# Fitting a nanobody to a DUF2007 protein

The target is a DUF2007 domain-containing protein from Flavobacteriaceae, and the sequence used here may be one domain of it. Its site is mostly helical, with hydrophobic side chains accompanied by several glutamates.

Target sequence: MIDSEKYTKIYSGTQVTVILLKGLLEEAYIPYIEKNEQNSGVIAGFVGGTESTIALSVLGRDLDKAKGIVAEYENGIAKN

Starting nanobody: QVQLVESGGGLVQPGGSLRLSCAASGSISSNFLVGWYRQAPGEQRESVASMTRRGYIAYADSVKGRFTISRDNAKNTVALQMNSLKPEDTAVYYCHALPYSNGRLEHYWGQGTQVTVSS

Backbone model:
């Protein structure tokens, strides 16, 4: 069961995409948080040599709508 | 309906500059989300630069410091200034708009403009 009051990750990727998704969530009045996963994911034994990865999360009550927005974004990119 | 038209592509020597322009027409606010993408032969389309309605900007690491996205709301245009061009910047460049209206996300793409960086 999805806890409506708990933040759940809906997307992880580069800043170029993340800022667009943040803008779309804002237009839909969906609160979100972002977290730089490179800082959080660099834990003992793991080393990444890539660009920063940023995670976006939304509350469980917004999960279906937010995932729909991400899916619509990705589908439009893939088709062209 | 929104139509996007890119211009400003061409052939340029390494180290040169080009300014791409994207003109939007139709019944859409000039203050919509915008992205520039590029696609080289045999490659997947990649995001190069993005700008949000509020004016936040991000660039791909490969172009940061060399490319600048800007918007002219009065002319309903978005530009990509490309400086210090390298052969690896050779691609078709696409303007991409993402208006969000009535709970719907709409994707608009231009036809693309060729940029070739070669000596």

All structures and outcomes come from comparing computer predictions of the interface, and none is measured. Numbering is sequential along each chain and follows no antibody scheme.

In the starting model, the binder's CDR2 loop covers target Val16 and Ile19 and forms salt bridges with target Glu26 and Glu27. CDR1 meets target Leu20 and Leu24, while CDR3 and the framework reach the target stretch from Glu72 to Asn80. Every replacement is in the binder, and each candidate is made from and compared with the reference, the best design so far.

## Candidate 1

What do p.Tyr59Val in CDR2 and p.Tyr100Ile and p.His107Thr in CDR3 do together?

The candidate comes out far behind in the prediction and is dropped. In the reference, binder Tyr59 grazes target Val16, and binder Tyr100 rests on target Leu24 and Glu27. Binder His107 hydrogen-bonds to the target's Glu72 backbone and lies against its Tyr73 and Gly76. Short, branched side chains may not reach as far as these rings, but the candidate cannot be placed reliably and no single replacement can be blamed.

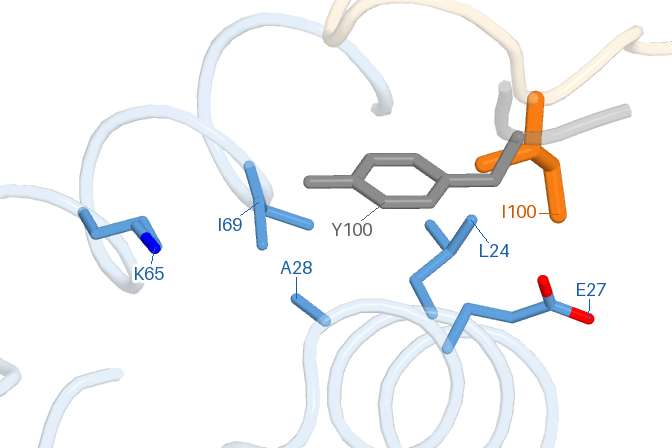
The p.Tyr100Ile replacement, with the old side chain gray, the new one orange, and target residues including Leu24 and Glu27 blue. The close-ups each come from a single predicted structure, whose polar contacts are dashed; only those that persist from model to model count as bonds in the text.

## Candidate 2

How does p.Asn31Leu in CDR1 fare?

It is predicted to be damaging, so the reference stands. Binder Asn31 has no consistent contact with the target, and the leucine variant's placement is uncertain. The contacts do not explain the loss.

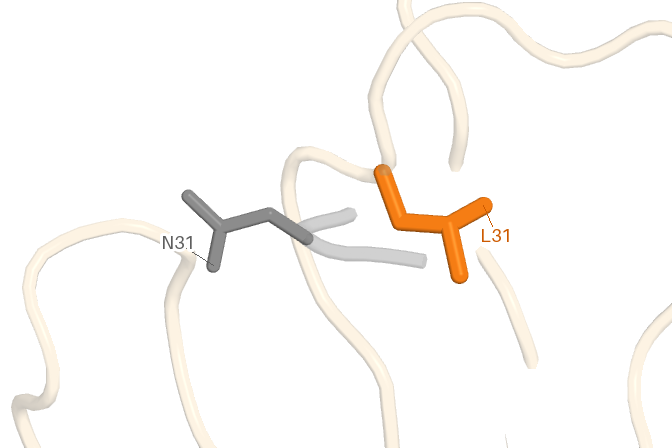
The p.Asn31Leu variant laid onto the reference pose, with no target residue near enough to draw.

## Candidate 3

What follows from changing every CDR, with p.Leu33Ile, p.Thr52Tyr and p.Tyr100Asn?

A weaker binder is expected, and the set is discarded. Binder Leu33 originally touches target Leu20 and Leu24, binder Thr52 meets target Ile19, and binder Tyr100 covers target Leu24 and Glu27. Tyrosine might crowd CDR2, and asparagine offers less nonpolar surface, but there is no dependable pose to test either idea.

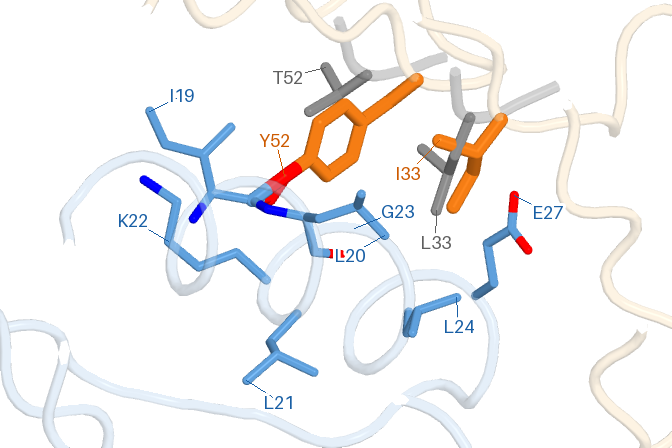
The p.Thr52Tyr and p.Leu33Ile replacements beside target Ile19, Leu20 and Leu24.

## Candidate 4

Does p.Tyr59Phe in CDR2 make a difference?

It is predicted to be tolerated, with no clear gain, and is not kept. Either ring only brushes target Val16, suggesting that the hydroxyl matters little. Elsewhere, binder Leu33 gains contact with target Gly23 and binder Leu98 with target Leu20, while binder Asp61 stops resting against target Glu51.

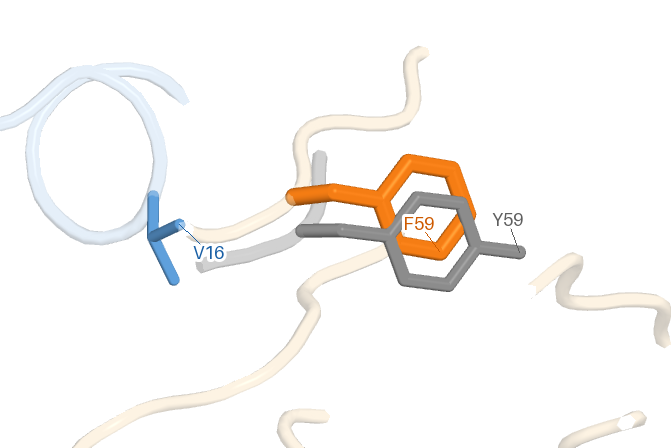
The p.Tyr59Phe replacement beside target Val16.

## Candidate 5

What about p.Tyr59Ile at the same position?

The prediction is again about level, and tyrosine stays. Isoleucine skims target Val16 just as the ring does, so this marginal contact appears not to require an aromatic side chain.

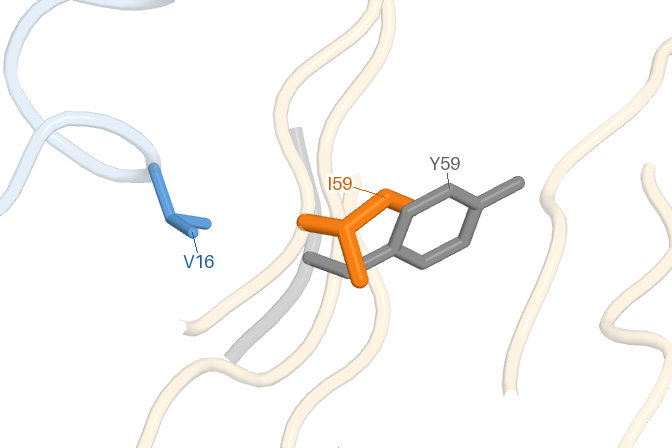
The p.Tyr59Ile replacement beside target Val16.

## Candidate 6

How does the binder respond to p.Arg53Asn and p.Arg54Ser in CDR2, with p.Tyr100Lys in CDR3?

It is predicted to bind about as tightly, and the reference is unchanged. Binder Arg53 and Arg54 form salt bridges with target Glu27 and Glu26, respectively, whereas their shorter substitutes find no lasting partner. Binder Lys100 keeps the tyrosine's contact with target Glu27 but loses target Leu24. The bridges may contribute little, or the lysine's charge may offset their loss.

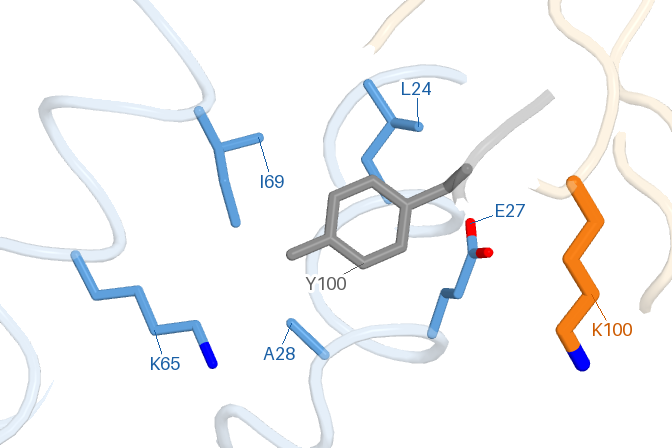
The p.Tyr100Lys replacement with target residues including Leu24 and Glu27.

## Candidate 7

Where do p.Met51Val and p.Arg54Leu in CDR2, plus p.His96Lys in CDR3, leave the design?

By the model, it is far less likely to bind, and it is set aside. In the reference, binder Met51 just reaches target Leu20, binder Arg54 pairs with target Glu26, and binder His96 leans on target Ile77. A lysine charge beside that isoleucine could be costly, although the new arrangement is unresolved and the replacements cannot be separated.

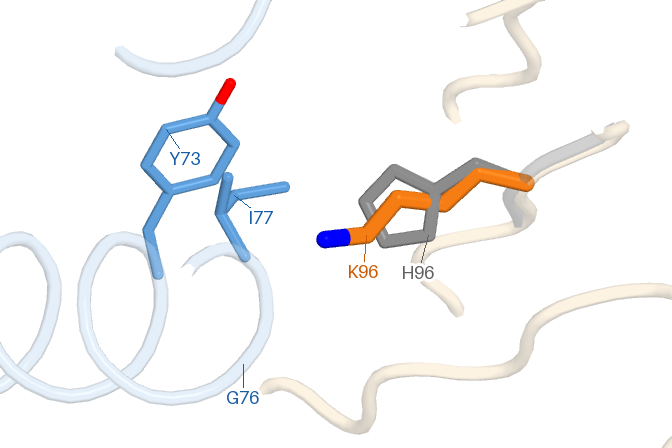
The p.His96Lys replacement laid onto the reference pose, near target Tyr73, Gly76 and Ile77.

## Candidate 8

What is the effect of p.Thr52Pro and p.Arg54Ile in CDR2, with p.Arg104Leu in CDR3?

The candidate is predicted to bind more weakly and is not retained. Binder Thr52 contacts target Ile19 in the reference, binder Arg54 bridges to target Glu26, and binder Arg104 has no regular partner. Proline might distort CDR2, and losing arginines might matter near an acidic surface, but the model settles on no clear pose.

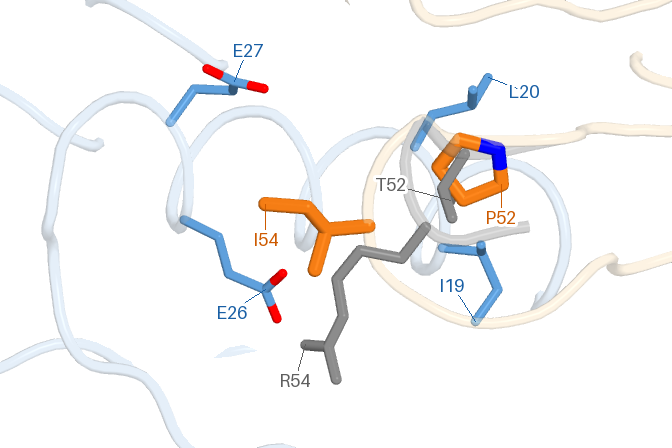
The p.Thr52Pro and p.Arg54Ile replacements with target Ile19, Leu20, Glu26 and Glu27.

## Candidate 9

How do the CDR2 neighbours p.Met51Phe and p.Thr52Val compare with the reference?

They come out roughly even in the prediction and are not adopted. Binder position 51 loses its faint contact with target Leu20. Where binder Thr52 sits against target Ile19, valine only grazes target Ile19, Leu20 and Gly23.

Binder Ser50 also loses its hydrogen bond to the target's Val16 backbone and its contact with target Leu20, and binder Ala58 leaves target Gln15. Binder Leu98 gains target Leu24, which may compensate.

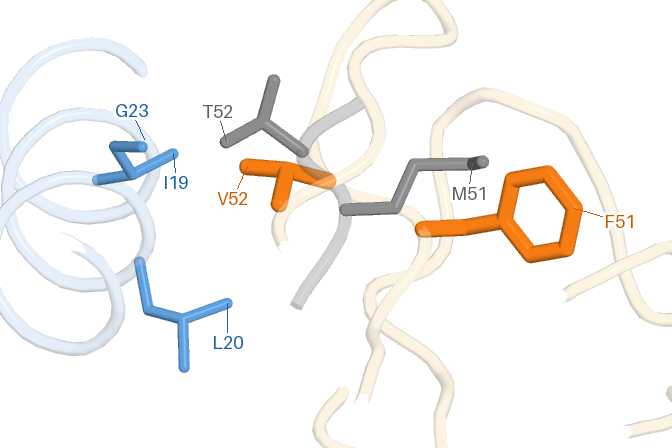
The p.Thr52Val and p.Met51Phe replacements with target Ile19, Leu20 and Gly23.

## Candidate 10

What happens with p.His107Tyr alone in CDR3?

This replacement is predicted to be damaging, so histidine remains. Binder His107 combines a hydrogen bond to the target's Glu72 backbone with a fit against target Tyr73 and Gly76. The longer tyrosine plausibly cannot reproduce that geometry, though its own position is uncertain.

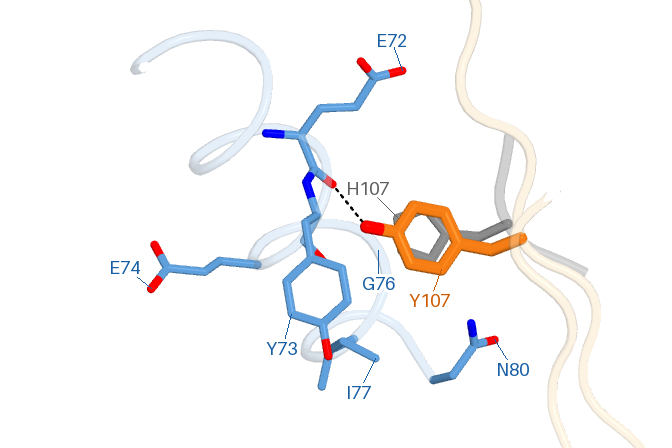
The p.His107Tyr replacement with target residues including Glu72, Tyr73 and Gly76.

## Candidate 11

How does p.Leu33Ser in CDR1 turn out?

It comes out ahead in the prediction and becomes the reference. Binder Leu33 presses against target Leu20 and Leu24, while serine only skims target Leu20. Reduced contact does not itself explain a gain. Perhaps the smaller side chain lets the surrounding interface settle more comfortably.

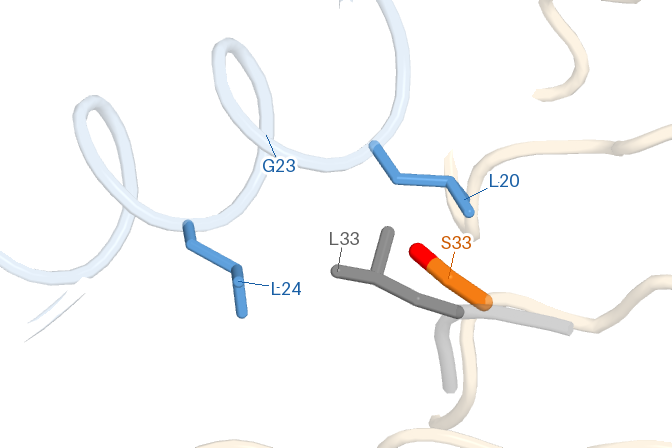
The p.Leu33Ser replacement with target Leu20, Gly23 and Leu24.

## Candidate 12

With binder Ser33 in place, what does the adjacent p.Phe32Tyr do?

Binding is expected to stay much the same, and phenylalanine is retained. Neither ring at this CDR1 position engages the target consistently, so the added hydroxyl seems to have nothing to gain there.

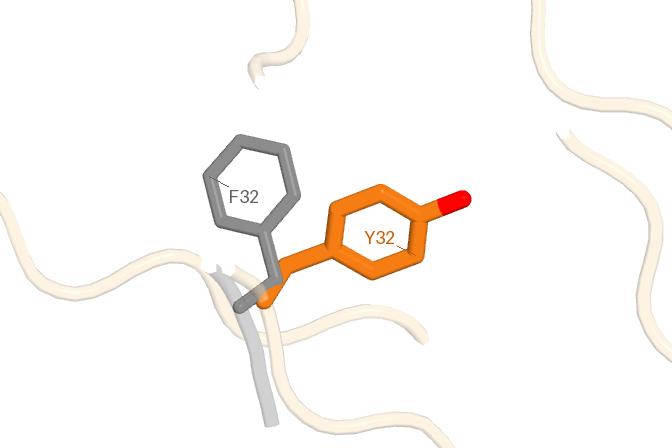
The p.Phe32Tyr replacement, with no target residue near enough to draw.

## Candidate 13

What comes of p.Leu98Glu and p.Tyr100His in CDR3?

The model makes this candidate less likely to bind, and neither replacement is kept. Binder Leu98 lies against target Tyr73 in the reference, and binder Tyr100 against target Leu24 and Glu27. A carboxylate probably suits the leucine's nonpolar setting poorly, but the pose is unreliable and the histidine may share responsibility.

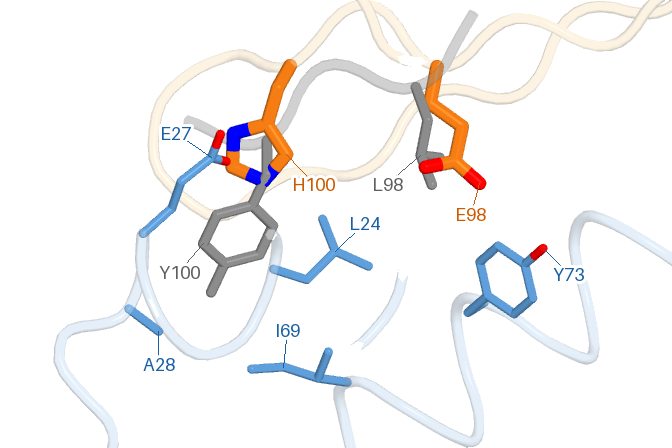
The p.Tyr100His and p.Leu98Glu replacements with target residues including Leu24, Glu27 and Tyr73.

## Candidate 14

How does p.Ser33Asp in CDR1 combine with p.Leu98Phe in CDR3?

The pair is predicted to be tolerated, leaving the reference as it is. Binder Asp33 meets target Leu20 more fully than serine does, and binder Phe98 adds target Leu20 while keeping target Tyr73. However, binder Arg53 loses its salt bridge to target Glu27, and binder His107 loses a hydrogen bond to the target's Tyr73 backbone and contact with target Ile77. The gains and losses may cancel.

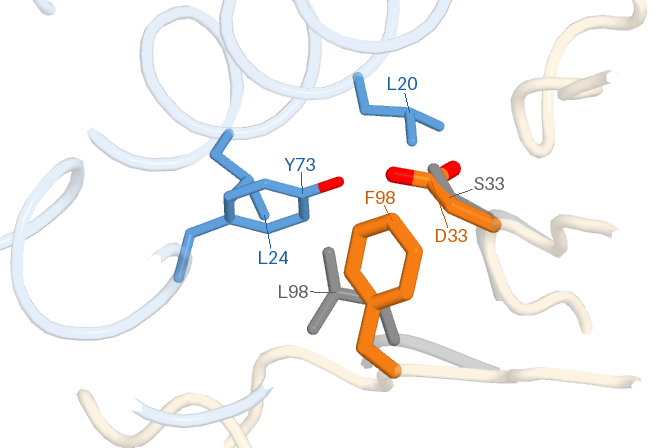
The p.Leu98Phe and p.Ser33Asp replacements with target Leu20, Leu24 and Tyr73.

## Candidate 15

What results from p.Ser50Arg and p.Tyr56Arg in CDR2, with p.Leu105Met in CDR3?

The candidate is expected to be a stronger binder, and all three replacements enter the reference. Binder Tyr56 only brushes target Ile19, whereas arginine lies along it and forms a salt bridge with target Glu26, despite the like charge of target Lys22 nearby. At binder position 50, arginine gives up serine's contact and backbone hydrogen bond with target Val16, keeps target Leu20 and adds target Ile19.

Binder Met105 retains the leucine's contacts with target Glu72 and Tyr73 and reaches target Ile69, but loses target Leu24 and a backbone hydrogen bond to target Glu72. Binder Leu98 shifts from target Tyr73 to Leu20, and binder His107 loses its bond to the target's Tyr73 backbone. Arginine's nonpolar stem and charged tip may suit a hydrophobic patch with an acidic edge, though no replacement is tested alone.

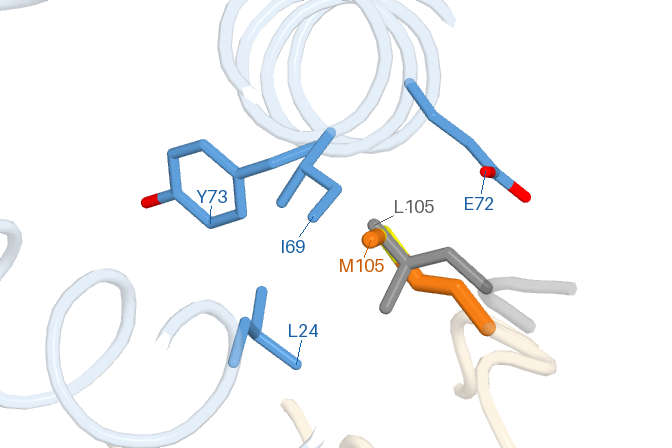
The p.Leu105Met replacement with target Leu24, Ile69, Glu72 and Tyr73.

## Candidate 16

On this background, what do p.Leu98Phe and p.Tyr100Ile in CDR3 do?

Together they are predicted to be advantageous, and both are carried forward. Binder Leu98 touches only target Leu20, but phenylalanine spans target Leu20, Leu24 and Tyr73. Binder Ile100 gives up the tyrosine's contacts with target Gly23, Leu24 and Glu27. Binder Pro99 now meets target Leu24, while binder Met105 leaves target Tyr73.

The broad ring may fill this hydrophobic surface better. Still, each replacement appears earlier in a combination that brings no gain, so context seems to matter.

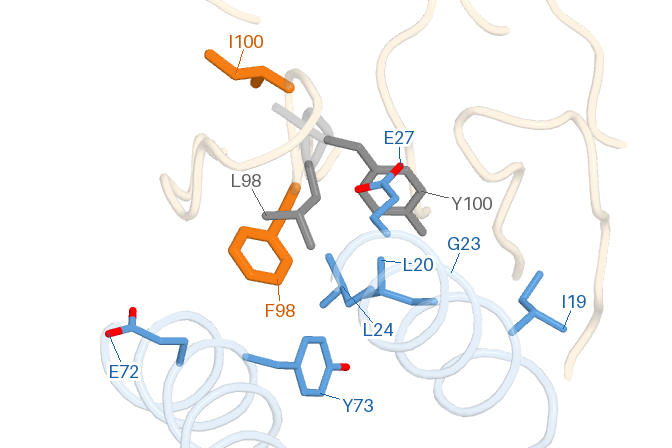
The p.Leu98Phe and p.Tyr100Ile replacements with target residues including Leu20, Leu24, Glu27 and Tyr73.

## Candidate 17

What does p.His107Phe in CDR3 change?

The candidate is predicted to bind far more weakly, and histidine stays. Binder His107 still lies against target Tyr73 and Gly76 and hydrogen-bonds to the target's Glu72 backbone. Phenylalanine's ring cannot make that bond. No trustworthy pose emerges, but this result and the tyrosine variant both suggest that histidine's size and polar nitrogens matter more than aromatic character alone.

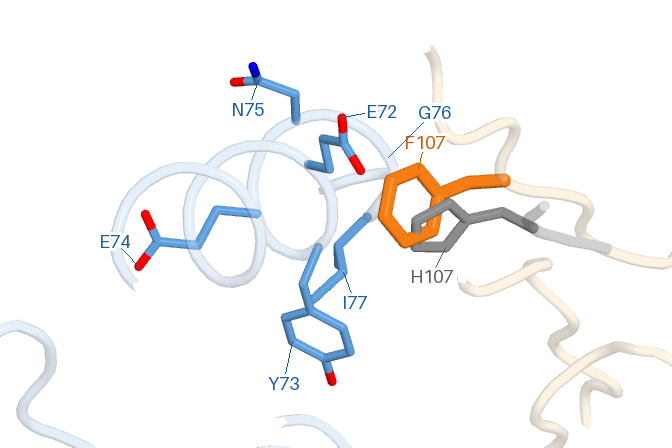
The p.His107Phe replacement with target residues including Glu72, Tyr73 and Gly76.

## The resulting design

Candidate 16 is the best overall and comes out far ahead of the start in the prediction, with moderate confidence in its modelled interface. It carries p.Leu33Ser, p.Ser50Arg, p.Tyr56Arg, p.Leu98Phe, p.Tyr100Ile and p.Leu105Met.

Final nanobody: QVQLVESGGGLVQPGGSLRLSCAASGSISSNFSVGWYRQAPGEQRESVARMTRRGRIAYADSVKGRFTISRDNAKNTVALQMNSLKPEDTAVYYCHAFPISNGRMEHYWGQGTQVTVSS

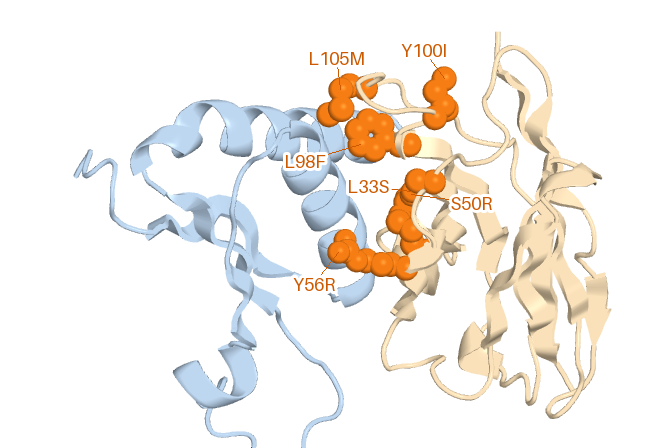
The whole final complex, with the target pale blue, the binder pale orange and the side chains that differ from the start as orange spheres.

## What this target wants from a binder

The predictions favor nonpolar cover over target Leu20, Leu24 and Tyr73, supplied by an aromatic binder Phe98 with help from Pro99 and Met105. Around target Ile19, they favor a combination containing long, positive side chains at binder positions 50 and 56. Binder Arg56 pairs with target Glu26 and binder Arg53 with target Glu27, although salt bridges to these glutamates are lost in one candidate without a predicted cost.

On the other side of the site, they favor histidine at binder position 107, bonded to the target's Glu72 backbone. The binder's framework residues Tyr37, Arg45 and Trp109 add hydrogen bonds and close contacts between target Tyr73 and Asn80, but alternatives to them are untested.

At binder position 33, small serine is favored over leucine, while positions 32 and 59 accept the single replacements tried. The predictions argue against phenylalanine or tyrosine at binder position 107 and leucine at 31. More tentatively, because the evidence comes from combined replacements, they discourage lysine at binder position 96, glutamate at 98, and proline or tyrosine at 52.